Client: What surface of the target does this minibinder cover? The target is bacterial translation initiation factor IF-3.

Target sequence: MEKRYRVNWQIRAKDVRVIDPDGKQIGIMPLREALRKAEEYGLDLVEVAPNADPPVCRIMDYGKFKYIQSKKAQEAKRKQHAATQIKEIKLRPSTDEHDLQIKLRKIKEFLGDGHKTKVRIIFRGRELAHKEVGEGLMQRILQEVSGIGKPDYQPKFEGRQIVVMLSPLSSKG

Starting binder: HSERQEELERRIARLEKRLSPKERKTVAEQRQQYAEEVEEAGGNSELAIMFLELLIDIARALLQ

Predicted structure:
């Protein structure tokens, strides 16, 4: 939801307390004089504290101010969208060390980007006789990514595969 | 950034003690509105700092 501040002619108070672009108070003055001063700076008069008596206005670039707010709100939405976009990585129980490192790098990349990541270990043929190999591989994967992601549930054996959904840990501040 | 935010919060608290009760209420109400905007942006610390700096400007202006 977008917050809207009264700016320029939208301000209705008779008198306003004016802060200059550097954060210093210019004084209390009639609205028309405040608008003229903002025009002298080539900036806007923004009612930043409407509930004050008189209202406090600051001379600043309102477009830039709104752009910063919108950009930060978009970044928050983009991170939320990435969390809903699920990436998938498939492995075999027989995946060798080299290929495993490649897959681990991808899993870490997806989790670092904020995506949920589904990991599937798919058994074929004689591999089904050795489910412990895939279970061991899954446990290793969980251990290796534990600093950047966490499982949403215990890995499950479903038909011919072991499946887990990984969620990113909170980003560091 | 966490230390900067804490520093700014301490500065605002000190300024608020010097304000009249009416002015403190005005600053508190504005602080609440800014906190809601920060939460809508996912708790963004850079935006929180920007709003805290603005609150300091407002409080200082009210003291003059």
């Amino acid at each position: 939801m977008e917050k809207r501040y009264r700016v320029n002619w939208q301000i209705r108070a008779k008198d306003v307390r004016v802060i200059d672009p550097d954060g210093k108070q210019i004084g209390i003055m009639p609205l028309r004089e405040a608008l003229r001063k903002a025009e002298e700076y080539g900036l806007d008069l923004v009612e930043v504290a409407p509930n004050a008596d008189p209202p406090v206005c600051r001379i600043m670039d309102y477009g830039k101010f709104k752009y910063i707010q919108s950009k930060k709100a978009q970044e928050a939405k983009r991170k939320q969208h990435a969390a809903t976009q699920i990436k998938e990585i498939k492995l075999r129980p027989s995946t060798d060390e080299h290929d495993l490192q490649i897959k681990l790098r991808k899993i870490k990349e997806f989790l670092g980007d904020g995506h949920k990541t589904k990991v599937r270990i798919i058994f074929r043929g004689r591999e089904l006789a050795h489910k412990e190999v895939g279970e061991g591989l899954m446990q290793r994967i969980l251990q290796e990514v534990s600093g950047i992601g966490k499982p949403d549930y215990q890995p499950k054996f479903e038909g011919r595969q072991i499946v887990v959904m990984l969620s990113p840990l909170s980003s560091k501040g | 950034h966490s230390e900067r935010q804490e520093e700014l919060e301490r500065r605002i608290a000190r300024l608020e003690k010097r304000l009249s009760p009416k002015e403190r209420k005005t600053v508190a109400e504005q602080r609440q509105q800014y906190a809601e905007e920060v939460e809508e942006a996912g708790g963004n610390s850079e935006l929180a700092i920007m709003f805290l700096e603005l609150l300091i400007d407002i409080a200082r202006a009210l003291l003059q």

Consultant: It covers a largely nonpolar patch on the target's strands, including I19, V48 and V56, the loops around it, and a helix carrying F65, I68 and K72. The binder faces it with its second and third helices. All structures and effects on binding here are computed from a predicted interface, not measured.

Client: The starting binder is our reference, and each trial builds on the best design so far. What does L62E do, at the end of binder helix 3?

Consultant: The modelled interaction gets weaker. Leucine rests against target R17, whereas glutamate only grazes R17, A52 and V56. A nearby arginine might seem to invite an acid, but no salt bridge appears, and nonpolar contact probably matters more.

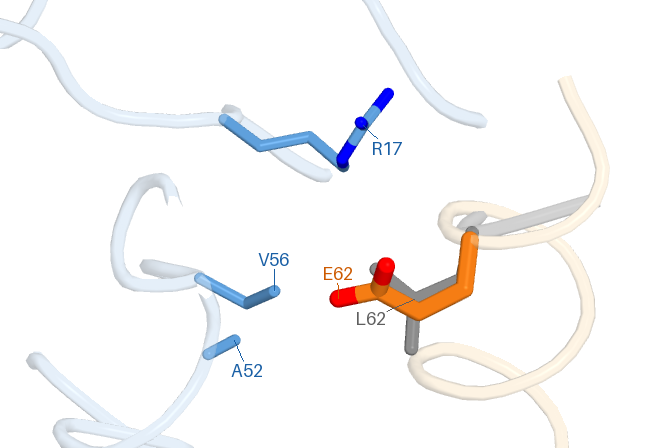
L62E near target R17, A52 and V56, with the old side chain gray, the new one orange and target residues blue. Throughout, dashed lines are the polar contacts of just the one model drawn; the text follows the consensus of the predictions, so the two can differ.

Client: And D57E, in the same helix?

Consultant: It strengthens the modelled interaction and joins the reference. Both acids touch target G23 and form a salt bridge with R58, but glutamate also lies against that arginine. Its extra methylene plausibly lets it pair charges and make close contact at once.

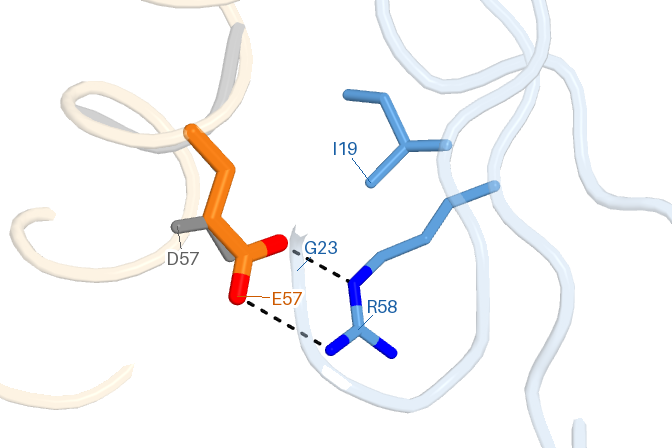
D57E with target I19, G23 and R58.

Client: What about E29R, in helix 2?

Consultant: The modelled interaction stays about the same, so the reference stands. A hydrogen bond to target N51 becomes a simple contact. Elsewhere, binder E40 gains a salt bridge to target R4, and binder E37 shifts from K3 toward R4 and Y5, with no net benefit.

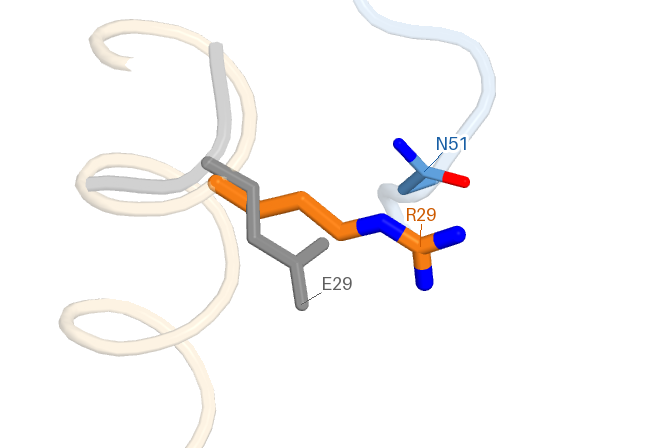
E29R beside target N51.

Client: How does L62A fare?

Consultant: The modelled interaction is far weaker. Alanine loses target R17 and finds no lasting partner, although binder E57 picks up target I19. Taken with L62E, this suggests the position needs both reach and nonpolar bulk.

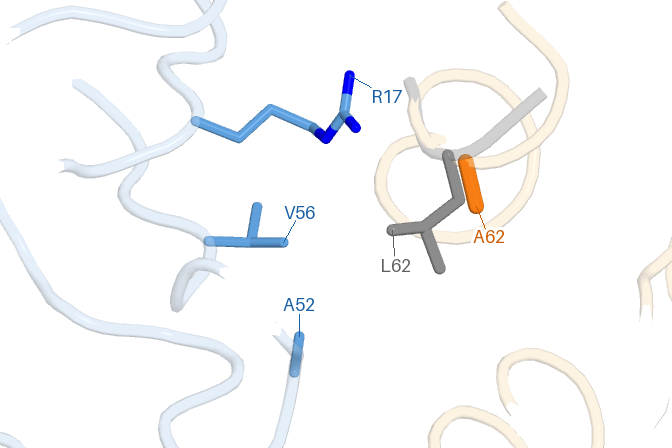
L62A with target R17, A52 and V56.

Client: And I58F, in helix 3?

Consultant: It greatly weakens the modelled interaction. Isoleucine nestles among target V48, A49 and V56. With phenylalanine, the binder cannot be placed reliably, so new contacts are unknown. The rigid ring may be too large for the space.

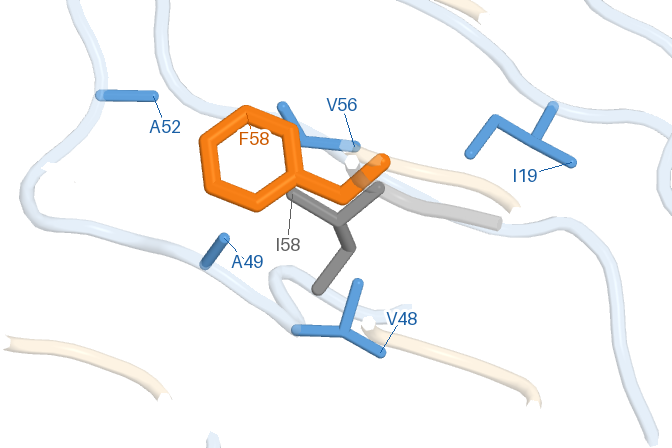
I58F among target I19, V48, A49, A52 and V56.

Client: What happens with E29D?

Consultant: There is little change in the modelled interaction. The shorter acid loses the hydrogen bond to target N51 and holds no steady contact. Since arginine also gives up that bond without cost, it seems dispensable.

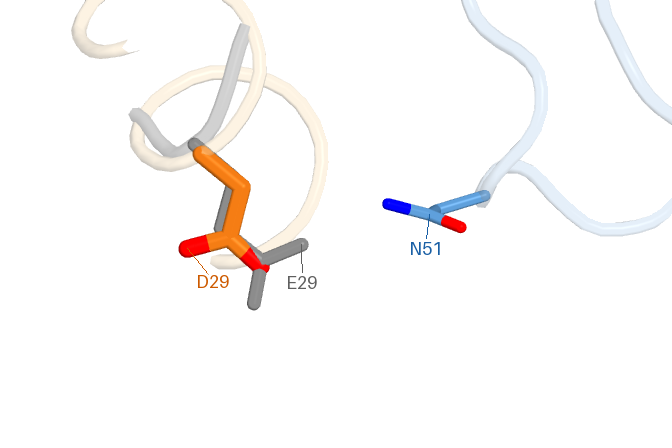
E29D near target N51.

Client: And E46V, early in helix 3?

Consultant: The modelled interaction holds about level, and the reference keeps E46. Valine trades the salt bridge with target K72 for contact with the same lysine. Exposed salt bridges often contribute little, because water solvates the separate charges well.

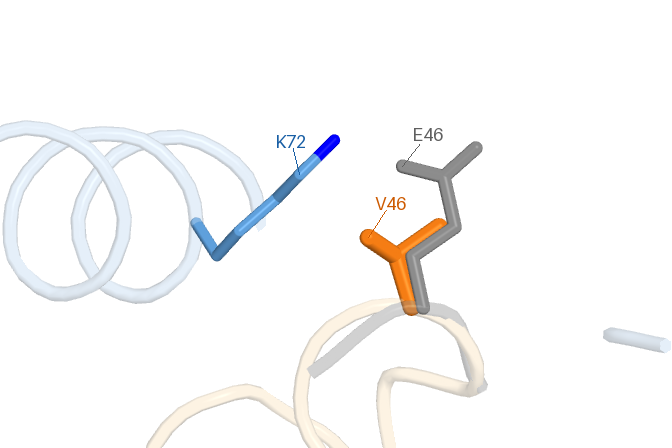
E46V beside target K72.

Client: What about E37K, L47M and E57D together?

Consultant: They leave the modelled interaction weaker. In helix 2, lysine still touches target Y5 but loses glutamate's hydrogen bond to it and the contact with K3. Methionine adds target K72 to leucine's contact with Q69. Aspartate keeps the salt bridge to target R58 and touches I19, but no longer lies against the arginine. Undoing the helpful D57E is a plausible cause, though the other mutations may contribute.

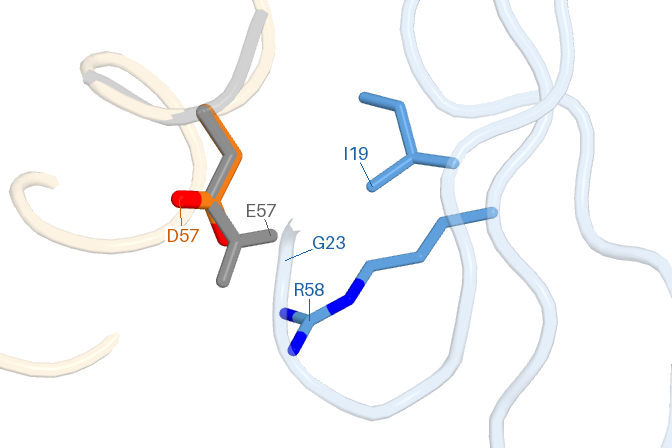
E57D with target I19, G23 and R58.

Client: What does A41S do, at the end of helix 2?

Consultant: The modelled interaction gets stronger, and S41 enters the reference. Alanine touches target K72, while serine's backbone hydrogen-bonds to the backbone of A73. Binder N44 and E46 leave K72: N44 bonds to the backbone of target I68, and E46 touches I68 and pairs with K71. Binder Q30 loses its bond to target V48. The gain may come from a reseating along the target helix, as the serine hydroxyl has no evident partner.

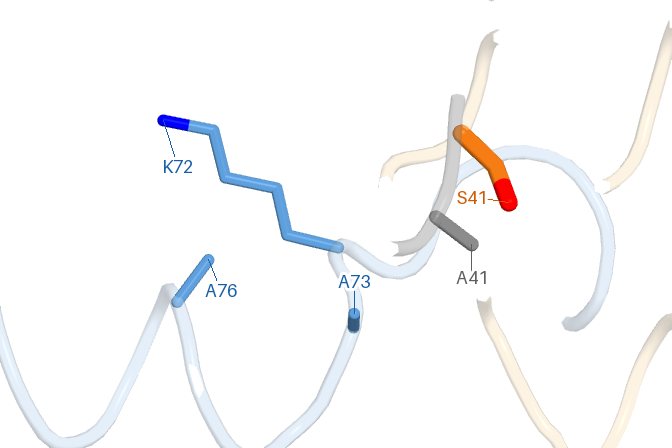
A41S near target K72, A73 and A76.

Client: And T26V, Q33E, F51L and I56V?

Consultant: This set gives a stronger modelled interaction, and all four carry forward. In helix 2, V26 adds target N51 to threonine's contact with A52. E33 turns glutamine's fleeting contacts into a salt bridge with target K3 and a hydrogen bond to N51. In helix 3, L51 touches target F65 as phenylalanine does, and neither residue at 56 steadily meets the target. The added contacts may help, but this trial cannot divide the credit.

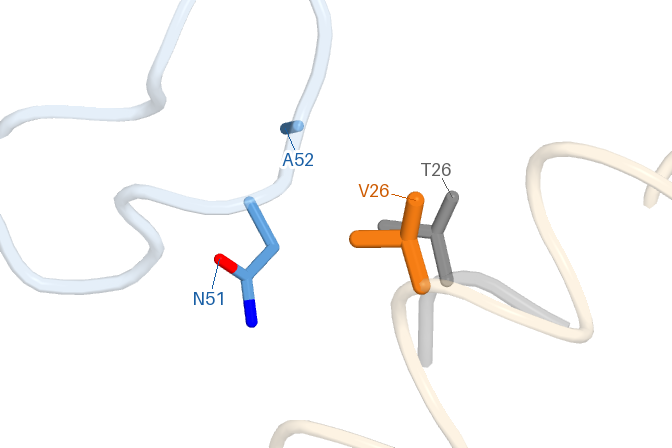
T26V with target N51 and A52.

Client: What about S20P, Y34F and L54I?

Consultant: The modelled interaction strengthens, making this the reference. Binder position 20 is in a loop, with no steady target contact either way. F34, in helix 2, stays against target Y5 but lacks the hydroxyl that bonds to the V48 backbone, while binder Q30 regains its bond there. I54, in helix 3, touches target M60 as well as V48. Its branching may suit that nonpolar patch, though the mutations are not separated here.

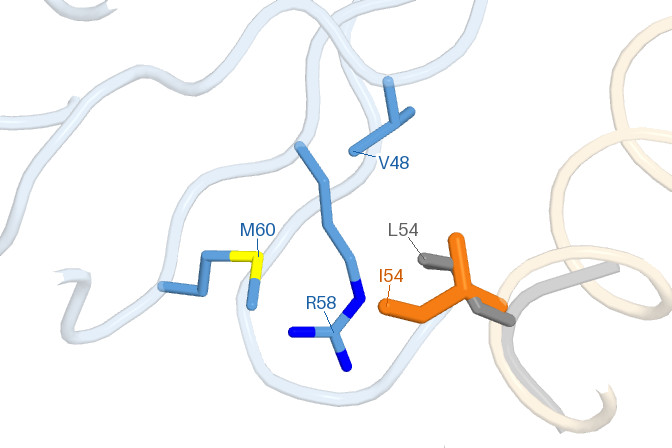
L54I with target V48, R58 and M60.

Client: How do E33R, E46Y, L47I and A61P fare?

Consultant: The modelled interaction becomes far weaker, with no dependable placement of the binder. In the reference, E33 now just brushes target R4, E46 meets I68 and K71, L47 lies against I68 and Q69, and A61 touches I19 and bonds through its backbone to Q25. Proline could distort helix 3, and arginine could be repelled by R4, but no single cause is established.

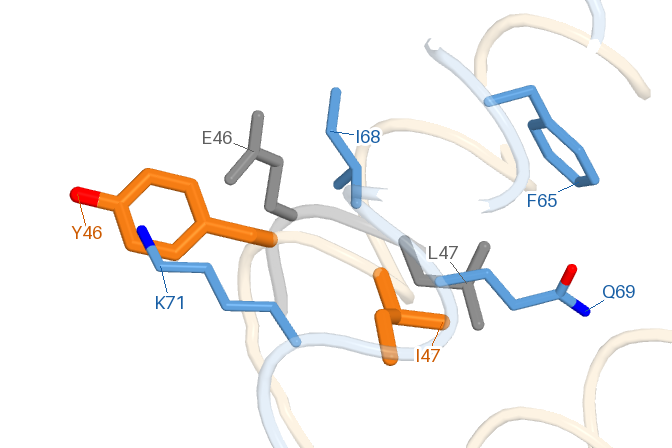
L47I and E46Y with target F65, I68, Q69 and K71.

Client: And E37K, E40Y and I58L?

Consultant: They weaken the modelled interaction sharply, and the binder's position is uncertain. In the reference, E37 hydrogen-bonds to target Y5 and Q69, and E40 pairs with R4. Removing both acids and adding lysine probably suits this basic region poorly. Leucine may also fit differently from isoleucine against target V48, A49 and V56.

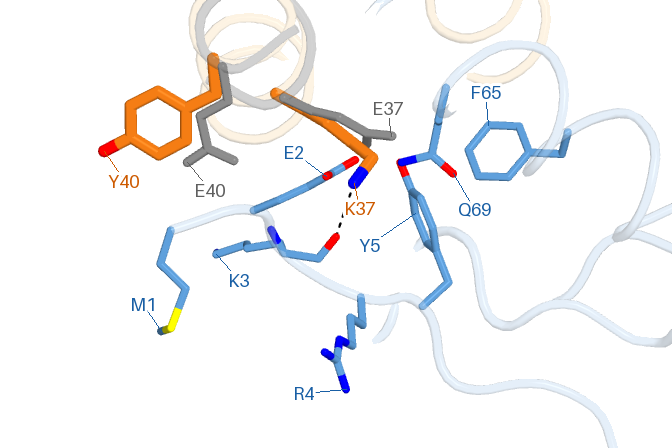
E37K and E40Y with target M1, E2, K3, R4, Y5, F65 and Q69.

Client: What does F34Y do alone?

Consultant: It leaves the modelled interaction essentially unchanged, so F34 stays. Tyrosine keeps target Y5 and restores the bond to the V48 backbone, while binder E40 loses its backbone bond to target K72. The hydroxyl looks optional, which points to L54I, S20P or both for the earlier gain.

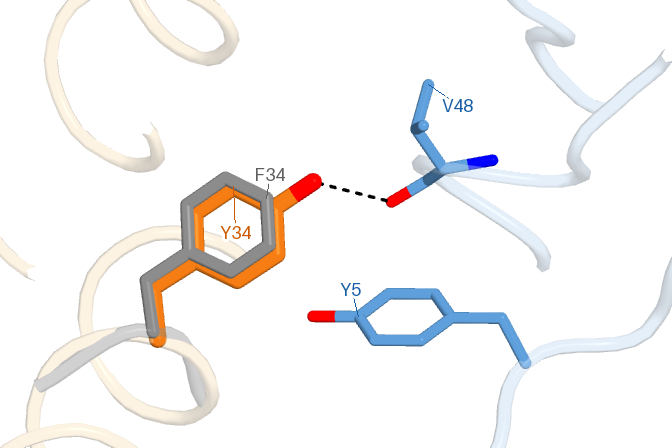
F34Y with target Y5 and V48.

Client: And L51F?

Consultant: The modelled interaction weakens. Either side chain touches target F65, but with phenylalanine, binder E37 loses close contact with Y5, and binder E40 and N44 lose hydrogen bonds to K72 and I68. The larger ring may nudge those neighbours away. This supports F51L as part of the earlier improvement.

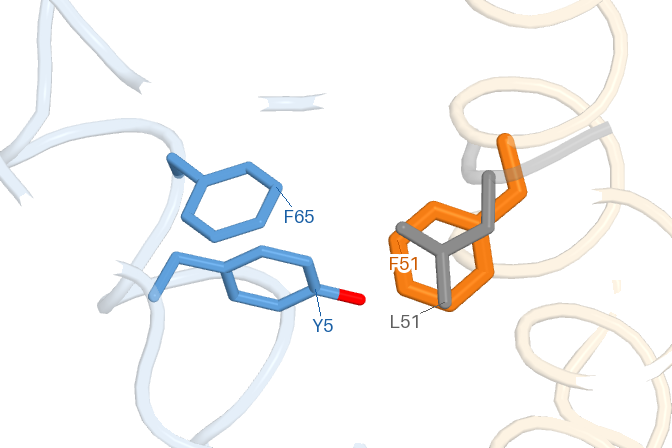
L51F with target Y5 and F65.

Client: What about E29K, F34Y, I58F and L62N?

Consultant: The result is a much weaker modelled interaction, with no trustworthy arrangement to inspect. In the reference, E29 only grazes target N51, and F34Y alone is neutral. The likelier causes are I58F, already damaging alone at the V48 patch, and L62N, which replaces the leucine against target R17 with a polar residue.

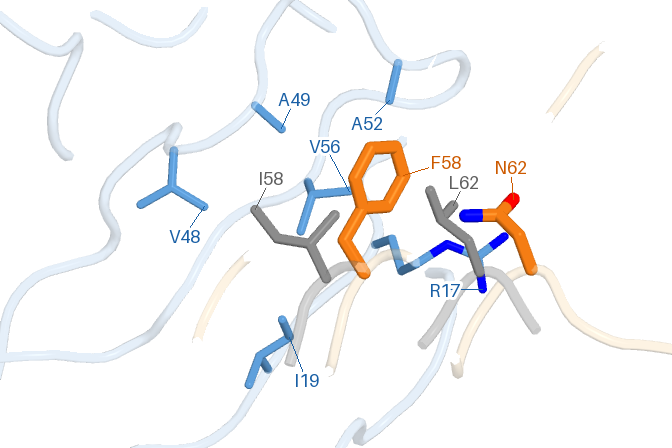
I58F and L62N with target R17, I19, V48, A49, A52 and V56.

Client: And K22M, E37D and I58L?

Consultant: The modelled interaction weakens greatly, and the binder cannot be located with confidence. In the reference, K22 in helix 2 hardly reaches target D53, whereas E37 and I58 are well engaged. Shortening the acid could strain its bonds to target Y5 and Q69, or leucine could fit the V48 patch poorly. This trial cannot tell them apart.

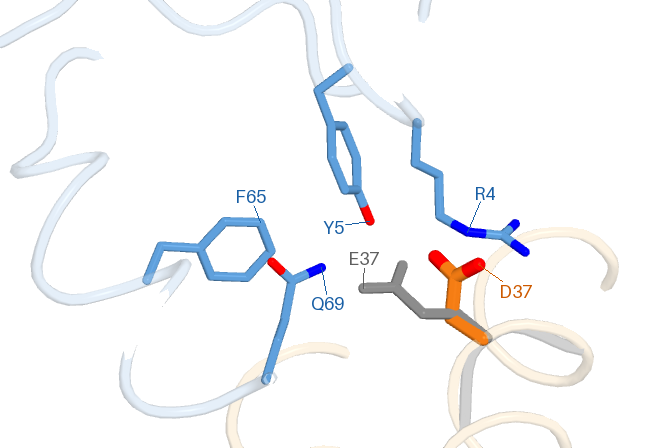
E37D with target R4, Y5, F65 and Q69, with the variant laid onto the reference's pose.

Client: What does E37D do by itself?

Consultant: The modelled interaction is about the same, and E37 stays. Aspartate keeps the contacts with target R4 and Y5 and the hydrogen bonds to Y5 and Q69. Binder E40 and S41 lose their links to target K72, while S41 bonds to the Q69 backbone. Either acid serves, so suspicion in the previous trial shifts toward I58L, though it is never tried alone.

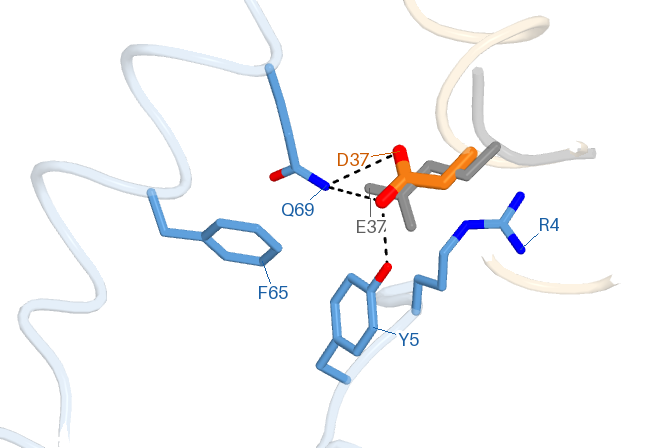
E37D with target R4, Y5, F65 and Q69.

Client: Which design is best overall?

Consultant: The reference carrying S20P, T26V, Q33E, Y34F, A41S, F51L, L54I, I56V and D57E. Its modelled interaction is far stronger than the starting binder's, and its interface is predicted with confidence.

Final binder: HSERQEELERRIARLEKRLPPKERKVVAEQRQEFAEEVEESGGNSELAIMLLEILVEIARALLQ

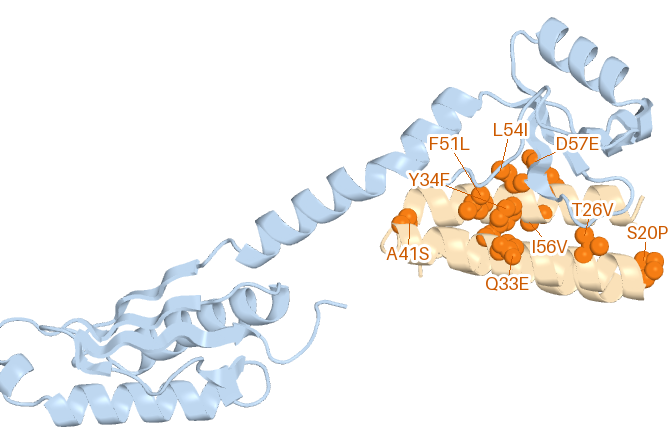
The final complex, with the target pale blue, the binder pale orange and side chains that differ from the start as orange spheres.

Client: So what does this target want from a binder?

Consultant: The predictions favor closely fitted aliphatic side chains on binder helix 3: I58 against target V48, A49 and V56, L62 against R17, and L51 against F65. Binder I54, against V48 and M60, may help too.

Around these, they favor glutamate at binder 57 for target R58, serine at 41 beside the target helix, and probably an acid at 37 for Y5 and Q69. Either phenylalanine or tyrosine serves at 34. Position 29 is permissive, and 46 tolerates valine in the earlier setting where it is tried.

They argue against phenylalanine at binder 51 or 58 and against alanine or glutamate at 62. Leucine at 58, lysine at 37 and proline at 61 also warrant caution, though that evidence comes only from combined mutations.